The target is a SET domain-containing protein from Saprospiraceae: MKEFILTADLNWEHIGYFEHLELRKAKETGGLGLFASIDFKPNEKICSFSAREVVQTPNYLTVQLDDQRHILLFPEHLQYINHSCAPTVFFDTERMELISLDHLVAGTELTFFYPSTEWDMNQSFVCNCGAEKCQKFISGAAGLDKNILKEYKLNPFIKNKLGEL

The starting design is an 86-residue minibinder: NREEARAFVAQLSDEQLELMMELRPKSNGRGFPPPTPEEQAAAIREAFTSVSREERDEGEGILEQIEARGISFDDFFVAAHRRLNQ

Predicted structure:
């Protein structure tokens, strides 16, 4: 029987647990990812987050709050939540809470839509999320069509920036 | 800087820009520090195994110009993407 093919051992190495979340490392790339270790209902608060540090210049670890403030996340393990064009969670920067977007089954990767917080990213990338509606190139909300963006849950900062256009 | 990237991108054809966009490795975003310019170039060169000799020679020439001009890969790819999606 091939039990080991049923789990993350095919693609992911377990690193550690952080409350109801599990940090894993991709075996082929070494990239980190954060996973649900329990089920979450739709629109459920997963955890609170806060600023470990507030910086003016964004980097690959920061979450944007407004034109001038970018935060390094606390707890730190939240910084390993990857992007998806079909996201599973939402960073609510008004309430400072991480929220499930739909039912999350234990073992599901937590992913957020980076343009939901980021206006103009310094670290763009070609997306490999595999979603049917994948946007392919992610550089923040400024680089995407408003009609595409309105299909996503967005933070008020991003909605306000879109309204200024 | 972004102005230099836009200027270089303006010299390239749509086909050249599409080639570079296809050669860039896909990723999930964060999780690791961003690759150095050398690591990015190496990853693009690894992708040459999936294209013709002509496309490889073209991609190498474009890489060399990005490096020679001091353009960051992020600025180049943002400029390329915006031009292709106008």
């Amino acid at each position: 029987m091939k039990e080991f093919i049923l789990t993350a051992d095919l693609n992911w190495e377990h690193i550690g647990y952080f409350e109801h979340l599990e940090l894993r490392k991709a075996k082929e790339t070494g990239g980190l990812g954060l996973f649900a270790s329990i089920d979450f209902k739709p629109n459920e608060k997963i955890c609170s987050f806060s600023a470990r540090e507030v910086v003016q210049t964004p980097n690959y670890l920061t979450v944007q709050l407004d034109d001038q403030r970018h935060i390094l996340l606390f707890p730190e393990h939240l910084q390993y939540i990857n992007h998806s064009c079909a996201p599973t969670v939402f960073f609510d920067t008004e309430r400072m809470e991480l929220i499930s977007l739909d039912h999350l089954v234990a073992g599901t990767e937590l992913t957020f839509f980076y343009p939901s917080t980021e206006w103009d990213m310094n670290q763009s990338f070609v997306c490999n999320c595999g979603a049917e509606k994948c946007q392919k190139f992610i550089s923040g909300a400024a680089g995407l069509d408003k009609n595409i963006l309105k299909e996503y849950k967005l933070n008020p900062f991003i909605k306000n920036k879109l309204g200024e256009l | 800087n972004r102005e230099e990237a836009r200027a270089f991108v303006a010299q390239l054809s749509d086909e050249q820009l599409e080639l570079m966009m296809e050669l860039r490795p896909k990723s999930n975003g964060r999780g690791f520090p961003p690759p150095t310019p050398e690591e990015q170039a190496a990853a693009i060169r690894e992708a040459f195994t999936s294209v013709s000799r002509e496309e490889r020679d073209e991609g190498e020439g474009i890489l060399e110009q990005i490096e020679a001009r001091g353009i960051s890969f992020d600025d180049f790819f943002v400029a390329a993407h915006r031009r292709l999606n106008q």

A long binder loop lies across the site. Its Ser27 forms backbone hydrogen bonds with the target's Val126 and Asn128, while its Arg30 reaches the target's Tyr60, Thr62, Phe112 and Tyr114. Nearby, binder residues Met21, Phe77, Val78 and His81 gather around the target's Phe137, and the binder's Arg2 forms a salt bridge with the target's Asp120. All structures and binding effects here, however plausible, are computed rather than measured.

The binder's Val78, in helix 5, rests against the target's Phe137. With phenylalanine in place of Val78, would the complex be more or less stable?

Result: Less stable, by prediction, so valine stays. The variant cannot be placed reliably on the target. The larger ring may crowd a space already shared by several side chains.

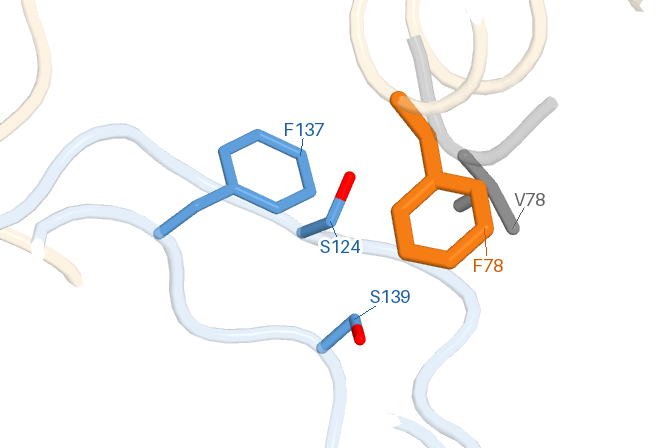
Phenylalanine (orange) in place of Val78 (gray), with the target's Ser124, Phe137 and Ser139 (blue). The close-ups each come from a single predicted structure, whose polar contacts are dashed; some don't hold up in repeat predictions, and the text doesn't count them.

Further along helix 5, Asn85 makes no lasting contact with the target. Does a variant with arginine in place of Asn85 bind more tightly than the starting design?

Result: Yes, it is predicted to, and it becomes the best design so far. Arg85 hydrogen-bonds to the backbone of the target's Gly143 and lies against that residue and Leu144. The binder's loop also gains contacts with the target's Leu61 and Asn82. Arginine's length probably brings a hydrogen-bond donor to a surface that asparagine cannot reach.

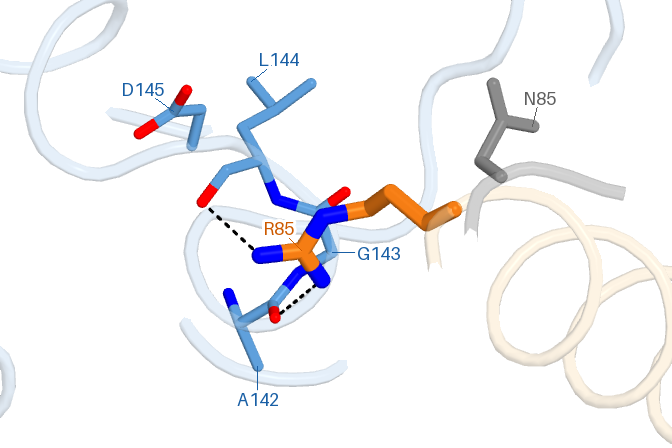
Arginine in place of Asn85, near the target's Gly143 and Leu144.

The binder's Arg85 now touches the target's Gly143 and Leu144. Would you expect tyrosine in place of Arg85 to destabilise the complex?

Result: Yes, the complex is likely destabilised, and arginine is kept. No dependable binding arrangement emerges. A stiff aromatic ring may be unable to reach the target's backbone as the flexible, positively charged arginine does.

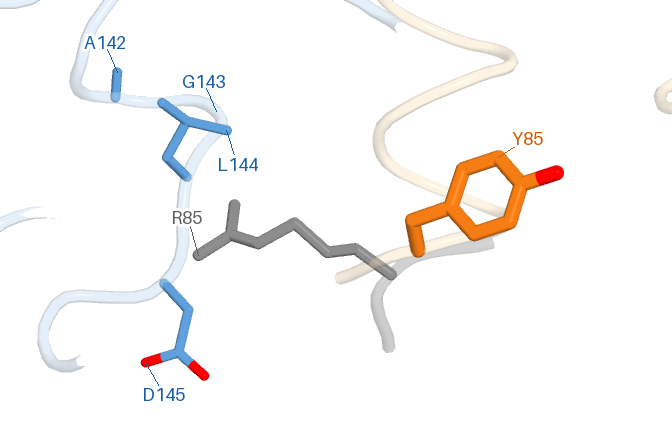
Tyrosine in place of Arg85, near the target's Gly143 and Leu144.

In the binder's loop, Phe32 sits against the target's Gly31. What does lysine in place of Phe32 do to the interaction?

Result: It tightens the modelled interaction and is carried forward. Lys32 runs along the target's Thr29, Gly30 and Gly31 and hydrogen-bonds to the backbone of Thr29. Glycines offer a ring little to grip but leave the backbone accessible, which plausibly suits a slender chain tipped with a donor.

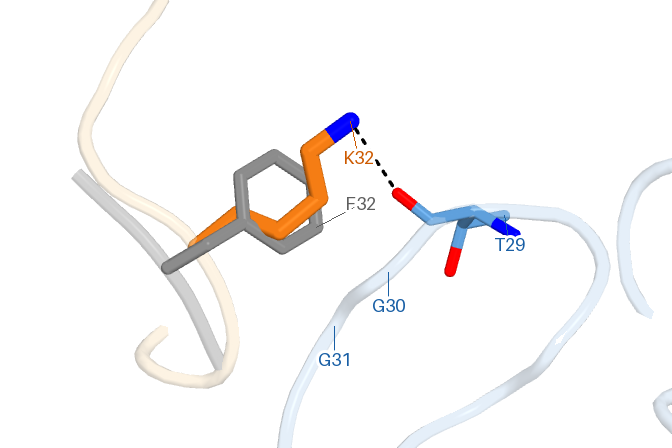
Lysine in place of Phe32, beside the target's Thr29, Gly30 and Gly31.

The binder's Val78 touches the target's Phe137, and its Arg85 touches Gly143 and Leu144. Relative to the best design so far, would glycine in place of Val78, together with glutamate in place of Arg85, raise or lower binding?

Result: Lower it greatly, the prediction says, and both are dropped. The binder's position becomes uncertain. Glycine removes a hydrophobic contact and tends to weaken helices, while glutamate cannot donate a hydrogen bond to a backbone carbonyl. Either or both could be responsible.

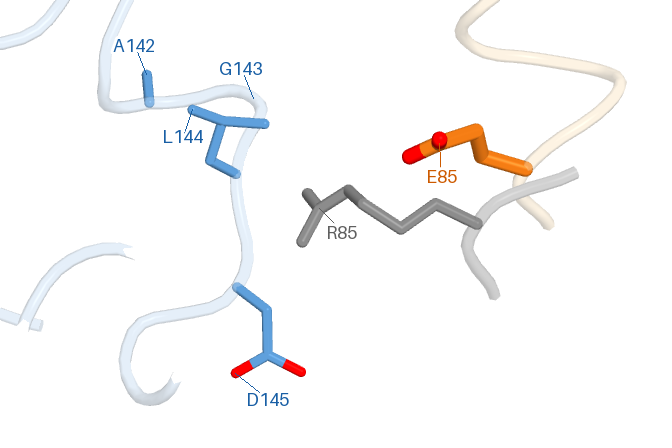
Glutamate in place of Arg85, near the target's Gly143 and Leu144.

In the best design so far, Asp74 of helix 5 hydrogen-bonds to both the backbone and the side chain of the target's Ser124. Imagine a version that differs only by threonine in place of Asp74. How would its affinity compare?

Result: Predicted affinity is far lower, so aspartate remains. The variant has no trustworthy placement on the target. Threonine is polar too, but its short, branched side chain probably cannot reproduce aspartate's hydrogen-bond geometry.

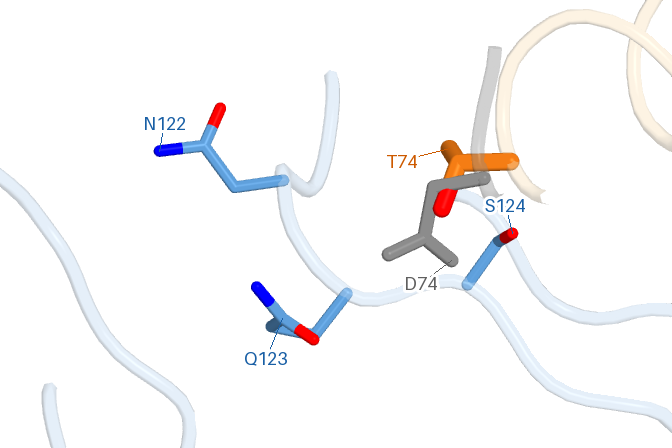
Threonine in place of Asp74, near the target's Asn122, Gln123 and Ser124.

The binder's Phe77, also in helix 5, leans on the target's Phe137. With valine in place of Phe77, would the complex be more or less stable?

Result: Much less stable in the prediction, and the substitution is discarded. Val77 still touches Phe137, and the binder's Arg2 gains a hydrogen bond to the backbone of the target's Met121, but Asp74 loses its bonds to the target's Ser124. The large ring may both cover Phe137 and hold the helix in register.

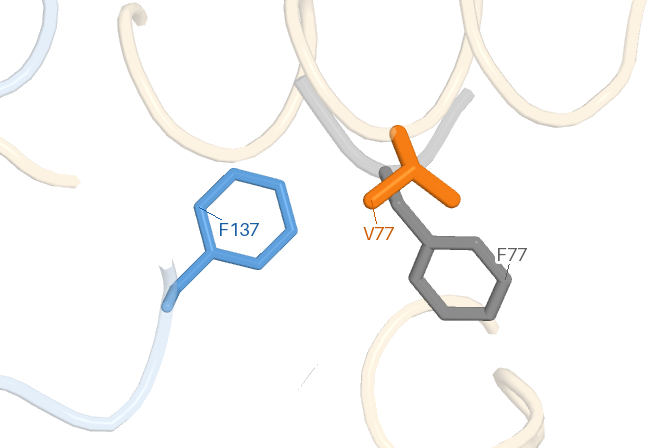
Valine in place of Phe77, beside the target's Phe137.

The side chain of the binder's Arg30 hydrogen-bonds to the backbone of the target's Leu61 and Thr62 and nestles against Leu61, Phe112 and Tyr114. Its own backbone bonds to the target's Asn82 and Tyr114. Does a variant with glutamine in place of Arg30 bind more tightly than the best design so far?

Result: No, predicted binding is weaker, and arginine stays. Gln30 keeps the backbone bond to Asn82 but otherwise turns to the target's Thr29 and Gly31. The binder's Ser27 and Lys32 also lose some contacts. Shorter and uncharged, glutamine seems unable to fill a site where carbonyls and aromatic rings favor arginine.

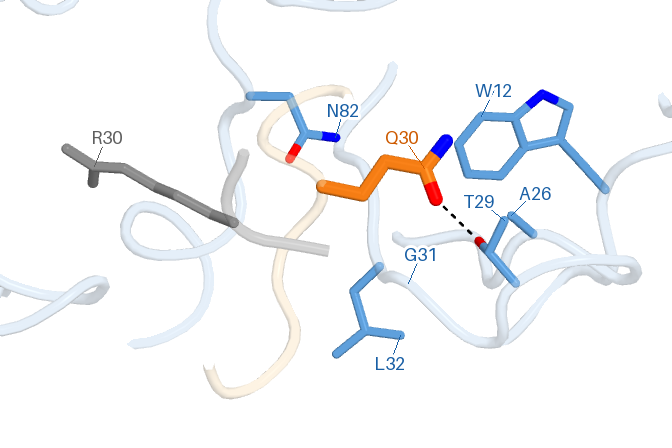
Glutamine in place of Arg30, with the old binder laid onto the new pose, near the target's Thr29, Gly31 and Asn82.

Ser72, in a binder loop, has no persistent contact with the target, while His81 in helix 5 touches the target's Phe137. Would you expect aspartate in place of Ser72, together with asparagine in place of His81, to destabilise the complex?

Result: No, the complex is likely stabilised, and both substitutions are kept. Asp72 makes no regular contact either, and Asn81 still touches Phe137. The binder's Arg85 trades the target's Gly143 for a hydrogen bond to the backbone of Gln135, and Lys32 no longer lies against the target's Thr29. These shifts do not clearly explain the gain, and neither substitution can be credited alone.

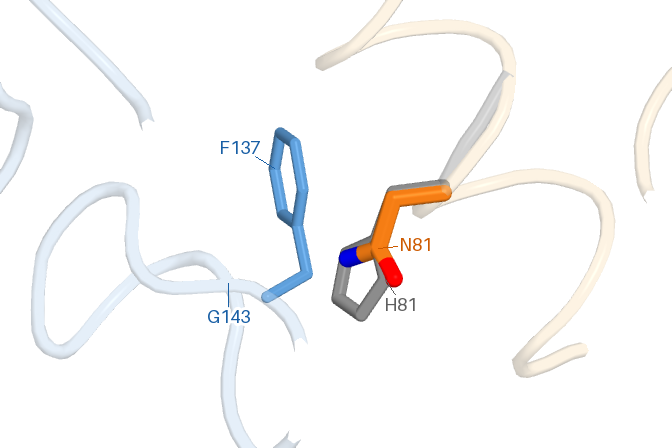
Asparagine in place of His81, near the target's Phe137 and Gly143.

The binder's loop residue Lys26 lies along the target's Val126 and Asn128. What does glutamine in place of Lys26 do to the interaction?

Result: It greatly loosens the modelled interaction, so lysine is retained. Gln26 touches the same target residues, leaving the loss unexplained by contacts. Lysine's charge or longer hydrocarbon stretch may matter.

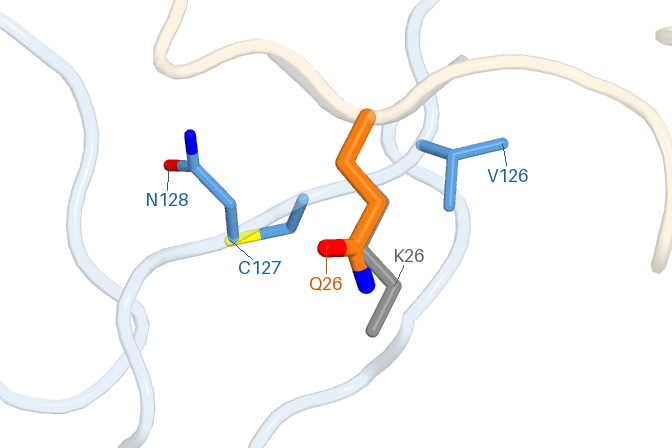
Glutamine in place of Lys26, beside the target's Val126, Cys127 and Asn128.

Arg56, in the binder's helix 4, does not consistently touch the target. Would alanine in place of Arg56 be expected to raise or lower binding?

Result: Neither; binding likely stays about the same, and the substitution is not adopted. Ala56 is also clear of the target, and alanine generally sits comfortably in a helix.

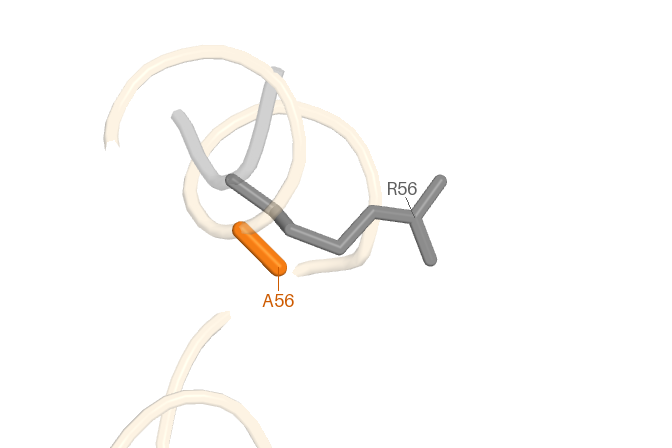
Alanine in place of Arg56, with no target residue close enough to be drawn.

The binder's Asp74 now rests against the target's Gln123 as well as hydrogen-bonding to Ser124. Imagine a version that differs only by asparagine in place of Asp74. How would its affinity compare?

Result: Predicted affinity is comparable, and the design keeps aspartate. Asn74 preserves the bonds to Ser124 and adds one to the backbone of the target's Asn122, though the Gln123 contact fades. Given threonine's outcome, shape and hydrogen bonding appear to matter more here than negative charge.

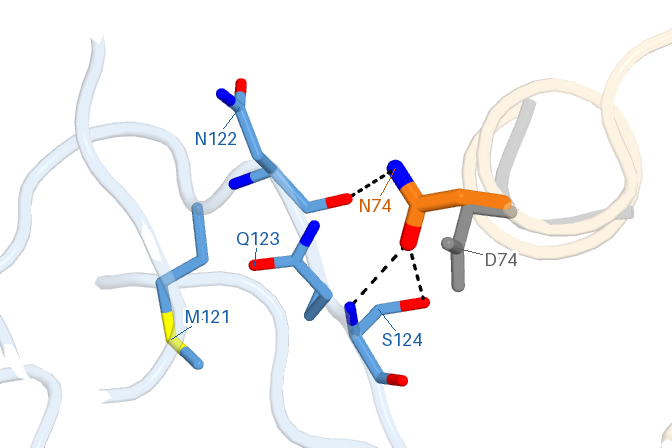
Asparagine in place of Asp74, near the target's Asn122, Gln123 and Ser124.

Glu18, in the binder's helix 2, forms no stable contact with the target. With arginine in place of Glu18, would the complex be more or less stable?

Result: About equally stable, by prediction, so glutamate stays. Arg18 does not engage the target either, which is probably why reversing the charge matters little.

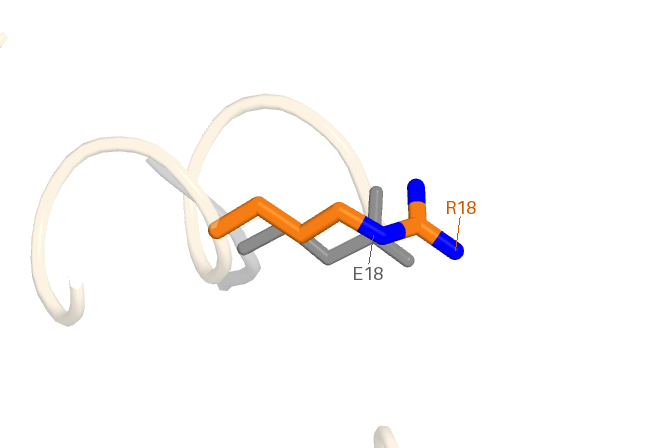
Arginine in place of Glu18, with no target residue close enough to be drawn.

The binder's Asp74 still meets the target's Gln123 and Ser124. Does a variant with leucine in place of Asp74 bind more tightly than the best design so far?

Result: No, predicted binding is far weaker, and leucine is set aside. No convincing bound arrangement is found. Leucine branches at the same point as aspartate and asparagine, but its side chain cannot hydrogen-bond, so a similar outline seems insufficient beside Ser124.

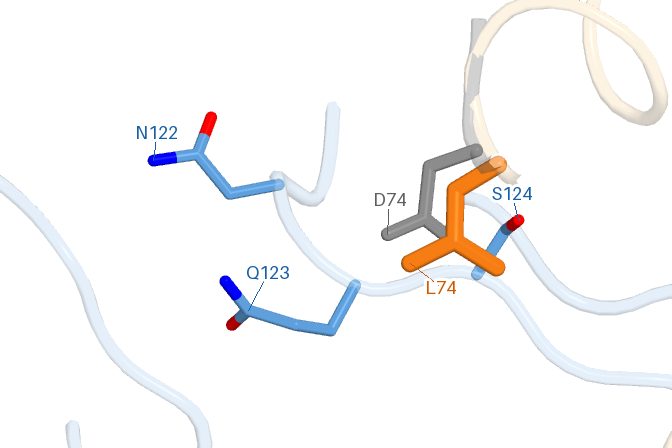
Leucine in place of Asp74, with the variant laid onto the earlier design's pose, near the target's Asn122, Gln123 and Ser124.

Gln40, in the binder's helix 3, has no regular partner on the target. Would you expect glutamate in place of Gln40 to destabilise the complex?

Result: No, the complex is likely stabilised, and the substitution is kept. Glu40 has no regular partner either, so contacts do not explain the improvement. An effect on overall charge or on the helix itself is possible.

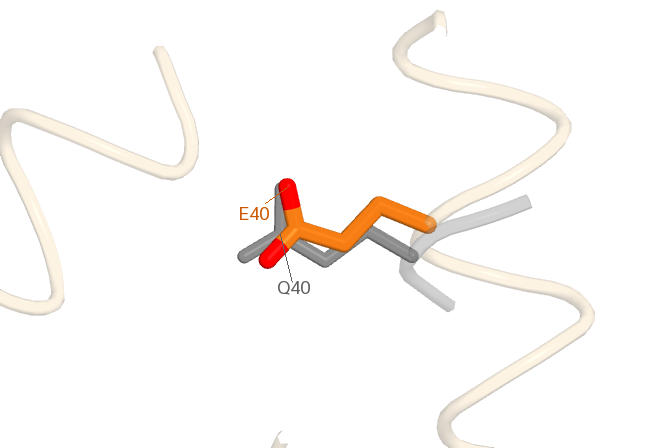
Glutamate in place of Gln40, with no target residue close enough to be drawn.

That variant is the best overall, carrying Lys32, Glu40, Asp72, Asn81 and Arg85. It is predicted to bind far better than the starting design, through a confidently modelled interface.

Its sequence is: NREEARAFVAQLSDEQLELMMELRPKSNGRGKPPPTPEEEAAAIREAFTSVSREERDEGEGILEQIEARGIDFDDFFVAANRRLRQ

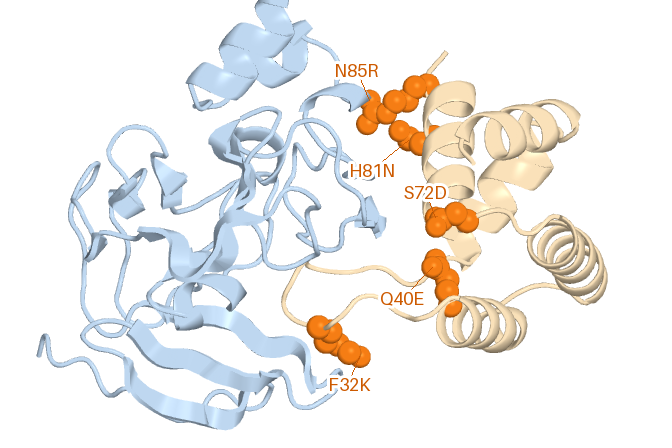
The final complex, with the target pale blue, the binder pale orange and the side chains that differ from the start as orange spheres.

Against this target, the predictions favor a binder loop that hydrogen-bonds extensively to the target's backbone. It should carry arginine at position 30, reaching the target's Tyr60, Leu61 and Thr62 beside Phe112 and Tyr114. Lysine is favored at binder position 32, along the target's Thr29 to Gly31, and at position 26, over Val126 and Asn128. Glutamine is a poor substitute at 26 or 30.

In helix 5, the predictions favor aspartate or asparagine at 74 for bonding to the target's Ser124, and they penalise threonine and leucine heavily. Around the target's Phe137, they prefer a large ring at binder position 77 and a compact hydrophobic side chain at 78, so avoid swapping those sizes. Position 85 does best with arginine, a long donor that can reach the target's backbone, and worse with tyrosine. Glycine at 78 combined with glutamate at 85 is strongly disfavored. Asn81 and Asp72 are supported only as a pair, Glu40 is favored for unclear reasons, and binder positions 18 and 56 tolerate the substitutions tried.